# Mutating a helical minibinder against a VapC family toxin

The target was a type II toxin-antitoxin system VapC family toxin from Palauibacter.

Target sequence: MTLVLDASVALSWCLADEDDPLAELAMRLTLEHFAVVPRIWWYEILNGLTVNRRRERMNEDDVPATVADLKGMRILTDEEHSDGVILDLALRRGLSVYDAAYLETALRRSLPLATLDGRLRRAGEAAGVTTLRRRDRPGRRG

Starting binder sequence: SVEEELEFFKEQAKPMLRIYKRKVKSKSGDSDDSGVEEAIKSFEKRLQQIYKSYRKRLEEEEKAQQ

Structure prediction before any mutation:
């Protein structure tokens, strides 16, 4: 299962005191396949790491090293996007353009979205995006 | 091939392990090195479990196409 990742998922992998079972499931699926992200994802990663460096949750050298390691994973940047779809999602659903970009990528690629942000998850579901969910036990096969 | 997919998995697991090592060392601060080592060892075991499960699925998928 290939996922669209928001930044919250990968930041959970990187940051102290951010242990989330959904993020761990997304890590497993990314290791087994690949992930797709809009370009803004990398900016959100840099911002998230920089904010956490300033809060002393990371050492100075850890930030560039973590970015380099994330680039060593099969996290593929989607070079395409639709401005019209992004704007429609942002204006109709009260989302930031950055959040709308994740939904646009998921819709255009027909891929499920992994996010730790309940607001984005609910907006994605309302827009017809499948979202990754943690299950307490294996699902039954039909 | 199954071996090519498993090699890609291993190449991704290495940077993920480095990310996790930095995370747990940061979480501990200047404290318990044995707790950090146990967390890393536990994560390595989780990666090995994922690898074994993935290998099994790839081998089953290959058989189903024969």
């Amino acid at each position: 299962m290939t996922l669209v990742l928001d930044a919250s998922v990968a930041l959970s992998w990187c940051l102290a005191d951010e242990d989330d079972p959904l993020a761990e499931l997304a890590m497993r699926l990314t290791l087994e396949h690949f992930a797709v992200v809009p370009r803004i994802w990398w900016y959100e990663i840099l911002n998230g790491l920089t904010v956490n460096r300033r809060r002393e949750r990371m050492n100075e050298d850890d930030v560039p090293a973590t970015v380099a390691d994330l680039k060593g994973m099969r996290i593929l940047t989607d070079e395409e996007h639709s401005d019209g779809v992004i704007l429609d999602l942002a204006l109709r659903r009260g989302l930031s353009v950055y959040d709308a970009a994740y939904l646009e990528t998921a819709l255009r690629r027909s891929l499920p979205l992994a996010t730790l942000d309940g607001r984005l998850r609910r907006a994605g579901e309302a827009a017809g995006v499948t979202t990754l969910r943690r299950r307490d036990r294996p699902g039954r096969r039909g | 091939s199954v071996e090519e997919e498993l090699e890609f998995f291993k190449e991704q697991a290495k940077p993920m392990l480095r990310i996790y090592k930095r995370k747990v060392k940061s979480k501990s601060g200047d404290s318990d090195d044995s707790g950090v080592e146990e967390a890393i060892k536990s994560f390595e075991k989780r990666l090995q479990q994922i690898y074994k499960s993935y290998r099994k699925r790839l081998e089953e998928e290959e058989k189903a196409q024969q």

All structures and binding outcomes here were computed predictions, and none came from an experiment.

## Step 1: Gln12 and Ile19

The first step put tyrosine in place of Gln12 and lysine in place of Ile19, both on the binder's first helix. Gln12 had hydrogen-bonded to the target backbone at Thr30, Leu31 and Arg74, while Ile19 had rested against the target's Cys14, Asp69 and Leu70.

This variant was predicted to be a far weaker binder than the starting sequence, which remained the working design. It could not be placed reliably on the target. Burying a charge at position 19 or crowding position 12 could each have been responsible.

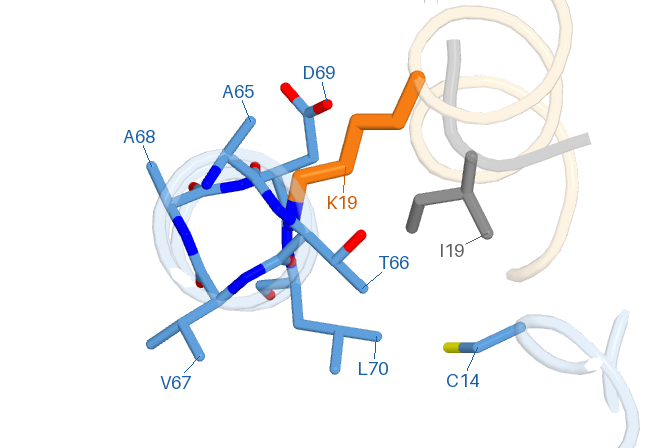
Lysine (orange) in place of Ile19 (gray), with the variant laid onto the earlier design's pose and target residues including Cys14, Asp69 and Leu70 in blue. Here and below, any dashes link polar atoms that lie close in one sampled model; the description keeps to bonds found in a majority of the models.

## Step 2: Phe43

On the binder's second helix, tyrosine went in place of Phe43, whose ring had lain against the target's Met27.

In the prediction, the binder performed much like the working design, and the mutation was not kept. The tyrosine only grazed Met27, which suggested that this contact could loosen at little cost.

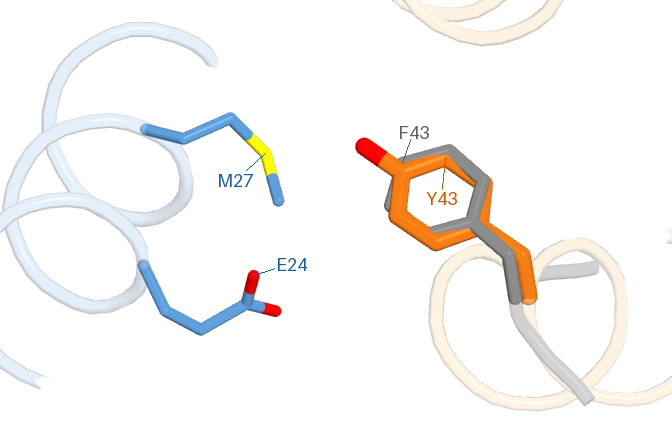
Tyrosine in place of Phe43, with the target's Glu24 and Met27.

## Step 3: Arg46

Lysine went in place of Arg46, a second-helix residue that had formed a salt bridge with the target's Glu24.

The mutation left predicted affinity about where it was and was set aside. Lysine kept the salt bridge and also leaned against Glu24, so either positive side chain seemed to serve.

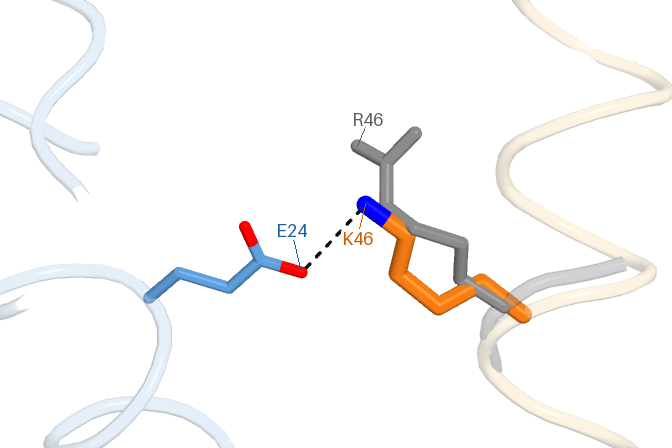
Lysine in place of Arg46, with the target's Glu24.

## Step 4: Pro15 and Lys23

The first helix received aspartate in place of Pro15 and isoleucine in place of Lys23. Pro15 had touched the target's Asp69, Gly72 and Met73. Lys23 had lain along the target's Cys14 and Leu15, hydrogen-bonding to the backbone of Ser12 and Glu18 and pairing with Asp19.

The variant was modelled as a far weaker binder than the working design and was dropped. No trustworthy pose emerged. Aspartate may have been repelled by the target's Asp69, and isoleucine could not have made the lysine's polar bonds, but the two effects could not be separated.

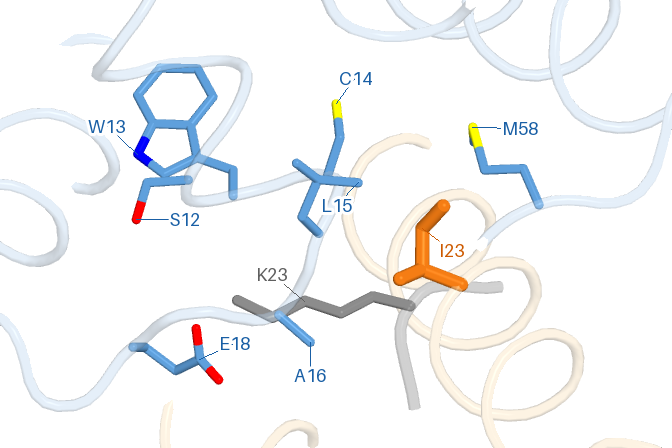
Isoleucine in place of Lys23, with target residues including Ser12, Cys14, Leu15 and Glu18.

## Step 5: Gln12

Aspartate went in place of Gln12 on the first helix. Besides its hydrogen bonds to the target backbone, the glutamine had packed against the target's Leu31, Met73 and Arg74.

This binder outperformed the working design in the prediction and took its place, so Asp12 was carried forward. The shorter side chain gave up the target's Thr30 and Leu31, but still touched Met73 and Arg74, kept the hydrogen bond to the Arg74 backbone and added a salt bridge to that arginine. The charge pairing probably outweighed the lost contacts.

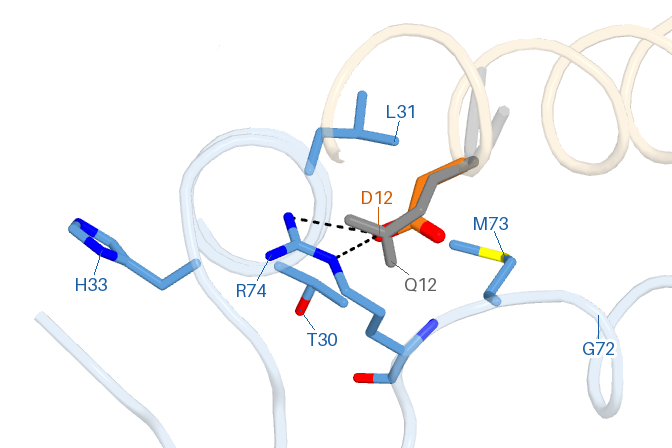
Aspartate in place of Gln12, with target residues including Thr30, Leu31, Met73 and Arg74.

## Step 6: Lys23

Glutamate went in place of Lys23, which in the working design had hydrogen-bonded to the target backbone at Ser12 and Glu18 and touched Cys14 and Leu15.

The mutation weakened predicted affinity and was not kept. Glu23 lay against the target's Cys14, Leu15 and Ala16, and both it and the binder's Lys27 bonded to the Ala16 backbone, but the original hydrogen bonds were gone. Lysine likely fitted better because it could donate to backbone carbonyls beside an acidic target loop.

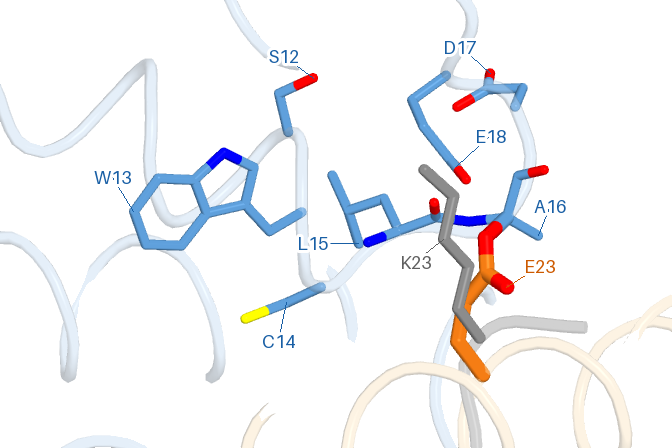
Glutamate in place of Lys23, with the target stretch from Ser12 to Glu18.

## Step 7: Phe9 and Ser26

This step put tyrosine in place of Phe9 and phenylalanine in place of Ser26, toward opposite ends of the first helix. Phe9 had packed against the target's Leu31 and Glu32, and Ser26 had hydrogen-bonded to the backbone of the target's Arg57.

The variant was computed to be a weaker binder than the working design and was discarded. Phe26 traded the hydrogen bond for packing on the target's Arg57, Met58 and Asn59. Tyr9 kept Leu31 but lost Glu32, and the binder's Tyr54 and Arg57 also lost their polar bonds to that glutamate. Loosening there may have mattered, though neither mutation could be singled out.

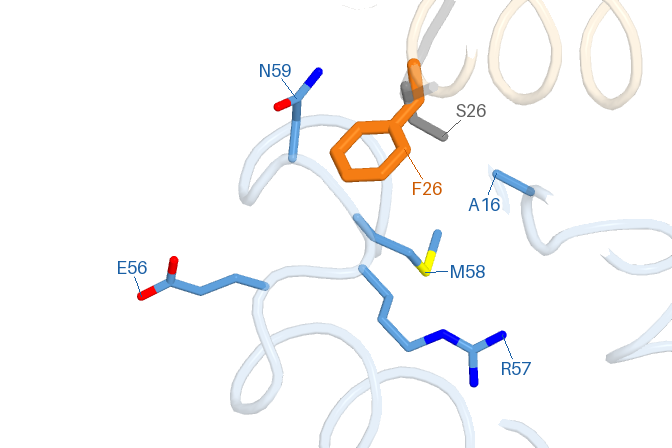
Phenylalanine in place of Ser26, with target residues including Arg57, Met58 and Asn59.

## Step 8: Phe9

Arginine went in place of Phe9, the ring that had covered the target's Leu31 and Glu32.

As modelled, the binder fell far short of the working design, which was retained. Arg9 hydrogen-bonded to the backbone of the target's His33 and lay against the like-charged Arg74. The binder's Asp12 also lost its contact with the target's Met73 and its bond to the Arg74 backbone. The likely cost was lost ring packing, compounded by charge repulsion.

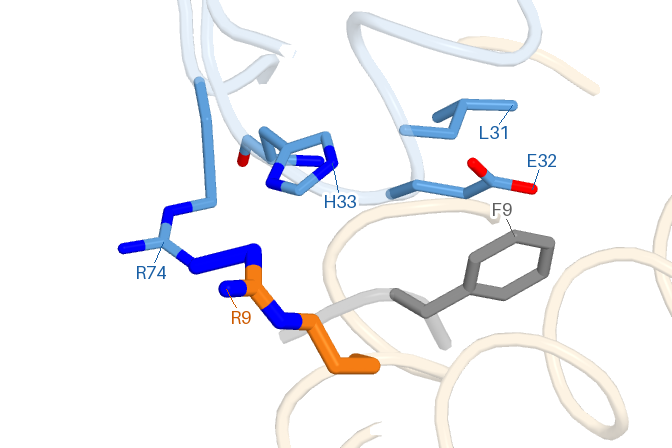
Arginine in place of Phe9, with the target's Leu31, Glu32, His33 and Arg74.

## Step 9: Lys27

Late in the first helix, alanine went in place of Lys27, which had rested on the target's Ala16.

Predicted affinity was essentially unchanged, and the working design kept its lysine. Alanine still reached Ala16, so the long charged side chain apparently added little.

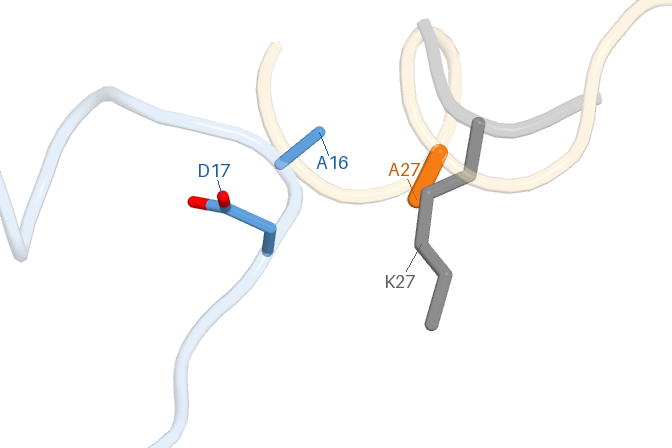
Alanine in place of Lys27, with the target's Ala16 and Asp17.

## Step 10: Pro15

Asparagine went in place of Pro15, which sat midway along the first helix and had touched the target's Asp69 and Met73 in the working design.

The variant was about the same as the working design in predicted binding and was not adopted. Asn15 kept those contacts and added the target's Gly72. The site appeared to accept a neutral polar residue, with no particular need for the proline ring.

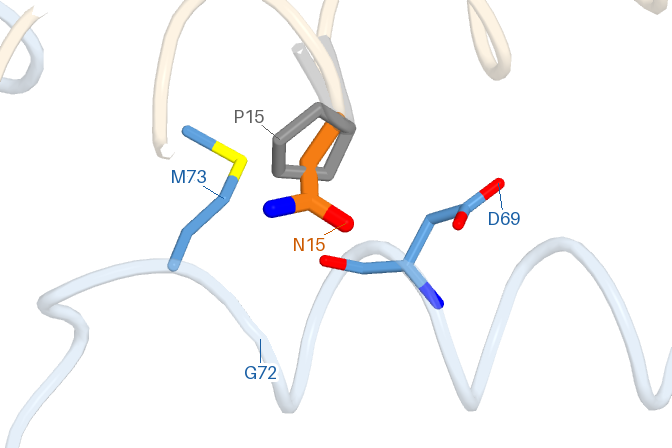
Asparagine in place of Pro15, with the target's Asp69, Gly72 and Met73.

## Step 11: Phe8 and Ile19

The first helix took leucine in place of Phe8 and lysine in place of Ile19. Phe8 had lain against the target's Arg74, and Ile19 against its Cys14, Asp69 and Leu70.

The binder was predicted to underperform the working design by a wide margin and was dropped. It had no dependable pose. As in step 1, lysine at position 19 was a natural suspect, since it brought charge to a largely nonpolar patch, but it was never tested alone.

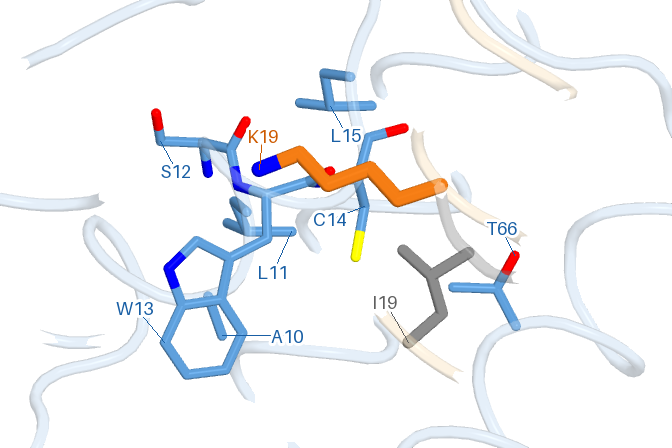
Lysine in place of Ile19, with the variant laid onto the earlier design's pose and target residues including Trp13, Cys14 and Thr66.

## Step 12: Ala13

Isoleucine went in place of Ala13, a first-helix residue that had only brushed the target's Leu31.

The mutation lowered computed affinity and was not kept. Isoleucine likewise scarcely reached Leu31, while the binder's Pro15 gained contact with the target's Gly72 and the binder's Arg57 bonded to the target's His33. These contacts did not explain the decline.

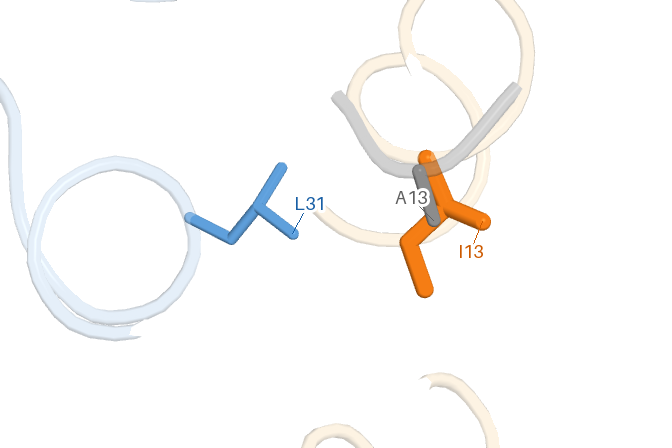
Isoleucine in place of Ala13, with the target's Leu31.

## Step 13: Phe9

Tyrosine went in place of Phe9, this time alone, adding a hydroxyl to the ring that had met the target's Leu31 and Glu32.

The variant was predicted to bind more weakly than the working design and was set aside. Tyr9 again held Leu31 and lost Glu32, so this mutation could account for at least part of the result in step 7. The site probably suited a wholly nonpolar ring, with little room for the hydroxyl.

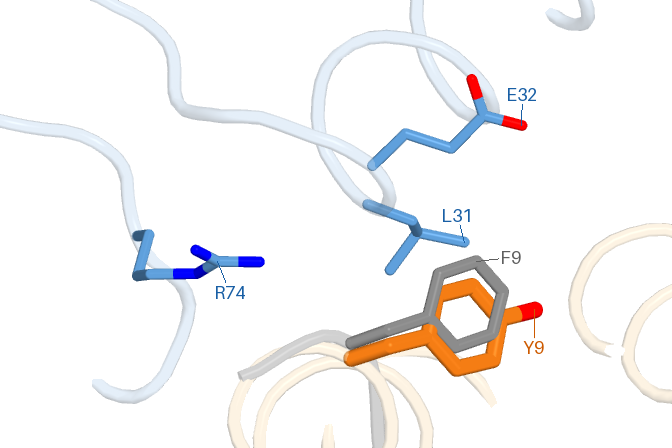
Tyrosine in place of Phe9, with the target's Leu31, Glu32 and Arg74.

## Step 14: Ile50

On the second helix, lysine went in place of Ile50, which had leaned on the target's Arg28.

In the calculation, the binder did far worse than the working design and was discarded. Lys50 still touched Arg28, so the contacts gave no clear explanation. Possibly a positive charge was unwelcome near that arginine, where a hydrophobic side chain had sat.

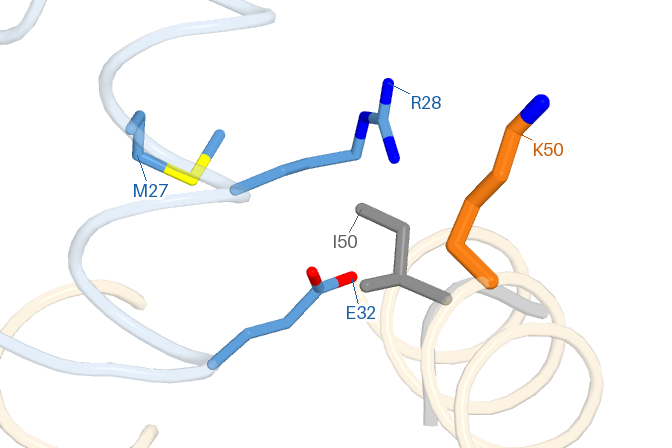
Lysine in place of Ile50, with the target's Met27, Arg28 and Glu32.

## Step 15: Lys27 and Tyr54

This step combined alanine in place of Lys27 with lysine in place of Tyr54. Lys27 had touched the target's Ala16, while Tyr54, on the second helix, had packed against the target's Glu32 and hydrogen-bonded to its backbone.

The pair left expected affinity roughly as it was, and neither was carried forward. Both new residues kept the old contacts, although Lys54 came near the target's positive Arg74. The binder's Phe9 and Arg57 let go of Glu32, while its Glu5, Met16 and Ile50 gained contacts with the target's Arg74, Leu31 and Glu32, respectively. Gains and losses may have cancelled.

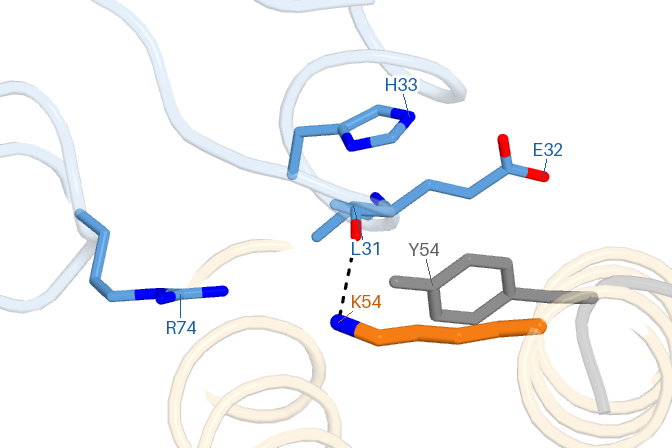
Lysine in place of Tyr54, with the target's Leu31, Glu32, His33 and Arg74.

## Step 16: Lys27 and Phe43

Tyrosine went in place of Lys27 and valine in place of Phe43. The old residues had rested on the target's Ala16 and Met27, respectively.

The variant came out as a weaker predicted binder than the working design and was dropped. Tyr27 touched the target's Ala16 and Asp17, and the binder's Tyr20 reached the target's Trp13 and Glu24, but Val43 made no lasting contact. Valine may have been too short to replace an aromatic ring, although a penalty from Tyr27 could not be excluded.

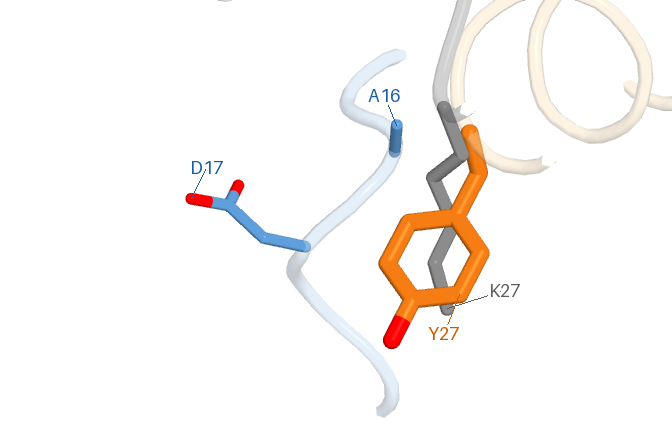
Tyrosine in place of Lys27, with the target's Ala16 and Asp17.

## Step 17: Ser26

Glycine went in place of Ser26, which had hydrogen-bonded to the backbone of the target's Arg57.

The modelled binder performed on a par with the working design, which stayed unchanged. Gly26 only skimmed the target's Ala16 and Arg57, suggesting that the serine's hydrogen bond was worth little.

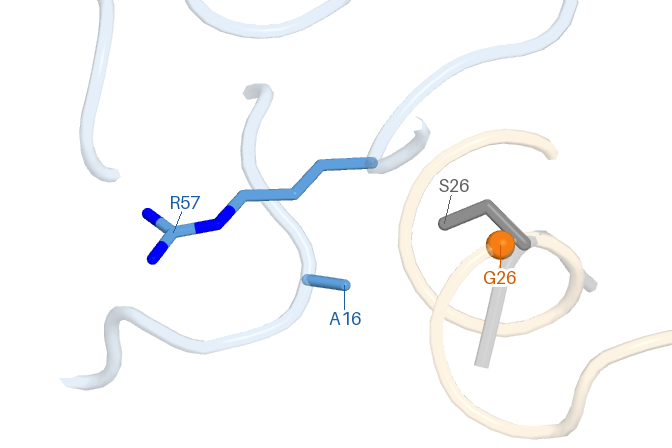
Glycine in place of Ser26, with the target's Ala16 and Arg57.

## Step 18: Phe9 and Arg22

The first helix received tryptophan in place of Phe9 and isoleucine in place of Arg22. Phe9 had touched the target's Leu31 and Glu32. Arg22 had stretched across the target's Asp62 and Ala65, with a hydrogen bond to Thr66 and a salt bridge to Asp69.

Together the mutations sharply weakened predicted affinity, and neither was kept. Trp9 lay on Leu31 and bonded to its backbone but missed Glu32. Ile22 retained only the Asp62 contact, and the binder's Ser26 lost its hydrogen bond. Both an oversized ring and the removal of a positive charge from an acidic surface could have contributed.

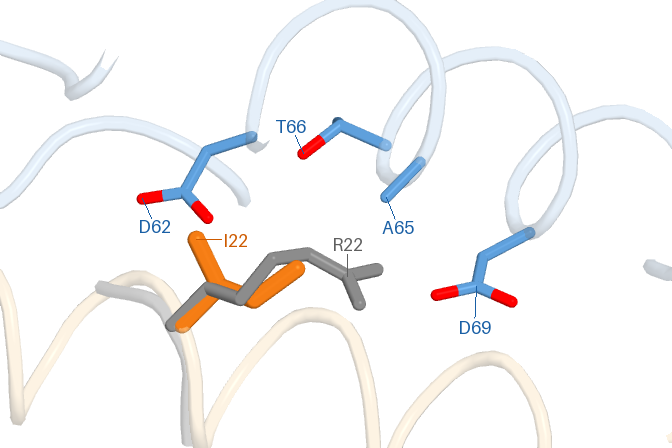
Isoleucine in place of Arg22, with the target's Asp62, Ala65, Thr66 and Asp69.

## Step 19: Pro15 and Ile50

This step put asparagine in place of Pro15 and tryptophan in place of Ile50. Pro15 had touched the target's Asp69 and Met73, and Ile50 its Arg28.

The variant was predicted to be a stronger binder than the working design and replaced it, with both mutations kept. Trp50 spread over the target's Glu24, Met27, Arg28 and Leu31, and Asn15 again added the target's Gly72. The binder's Glu5 gained a salt bridge to the target's Arg74, while binder Ser26 lost its hydrogen bond. Because asparagine alone had made little difference in step 10, the gain most likely came from the broad indole ring covering more of the target helix, though the mutations may have cooperated.

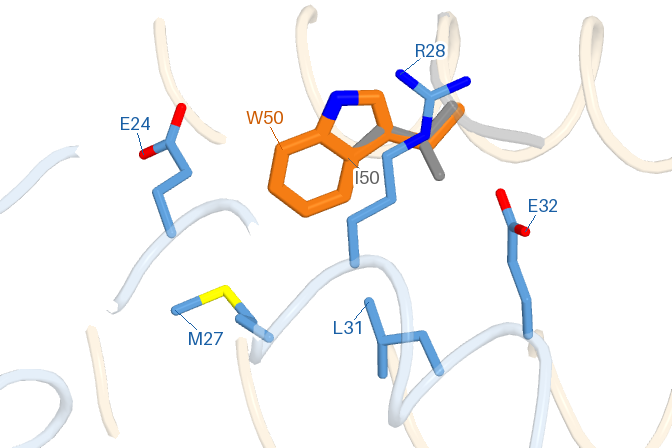
Tryptophan in place of Ile50, with the target's Glu24, Met27, Arg28, Leu31 and Glu32.

## The final design

The best design carried aspartate in place of Gln12, asparagine in place of Pro15 and tryptophan in place of Ile50. It was predicted to bind far better than the starting binder, and its interface was modelled with confidence.

Final binder sequence: SVEEELEFFKEDAKNMLRIYKRKVKSKSGDSDDSGVEEAIKSFEKRLQQWYKSYRKRLEEEEKAQQ

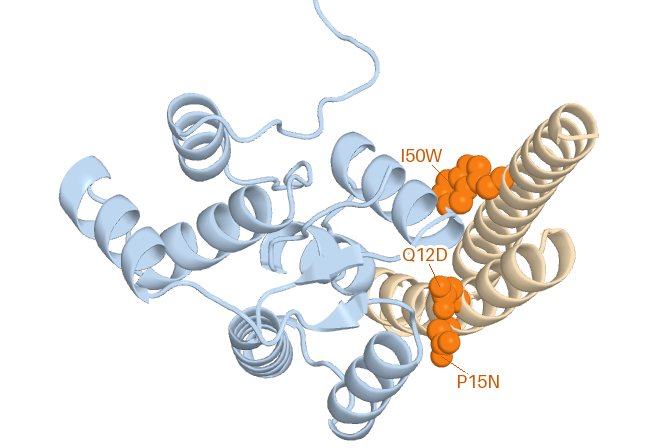
The whole final complex, with the target pale blue, the binder pale orange and the side chains that differ from the start as orange spheres.

## What the predictions favored

The predictions favored a nonpolar core spanning both binder helices. On the first, phenylalanine at position 9 suited the target's Leu31 and Glu32 better than tyrosine or arginine. Met16, never mutated, lay against the target's Trp13, Met27 and Met73, and Ile19 against its Cys14 and Leu70. On the second helix, position 50 did best with a large hydrophobic ring, and position 43 accepted phenylalanine or tyrosine.

Around that core, the favored charges complemented the target's: aspartate at binder position 12 for Arg74, lysine at 23 for the backbone and acidic loop around Glu18 and Asp19, and arginine or lysine at 46 for Glu24. The binder's Arg18 and Arg22 paired with the target's Asp69 and looked worth keeping, though neither was tested alone. There was more freedom at binder positions 15, 26, 27 and 54, which tolerated asparagine, glycine, alanine and lysine, respectively.

The predictions argued against positive charge at binder positions 9 and 50, glutamate at 23 and isoleucine at 13. On the evidence of paired mutations only, they also cautioned against lysine at 19, aspartate at 15, valine at 43 and hydrophobic replacements for Arg22 or Lys23.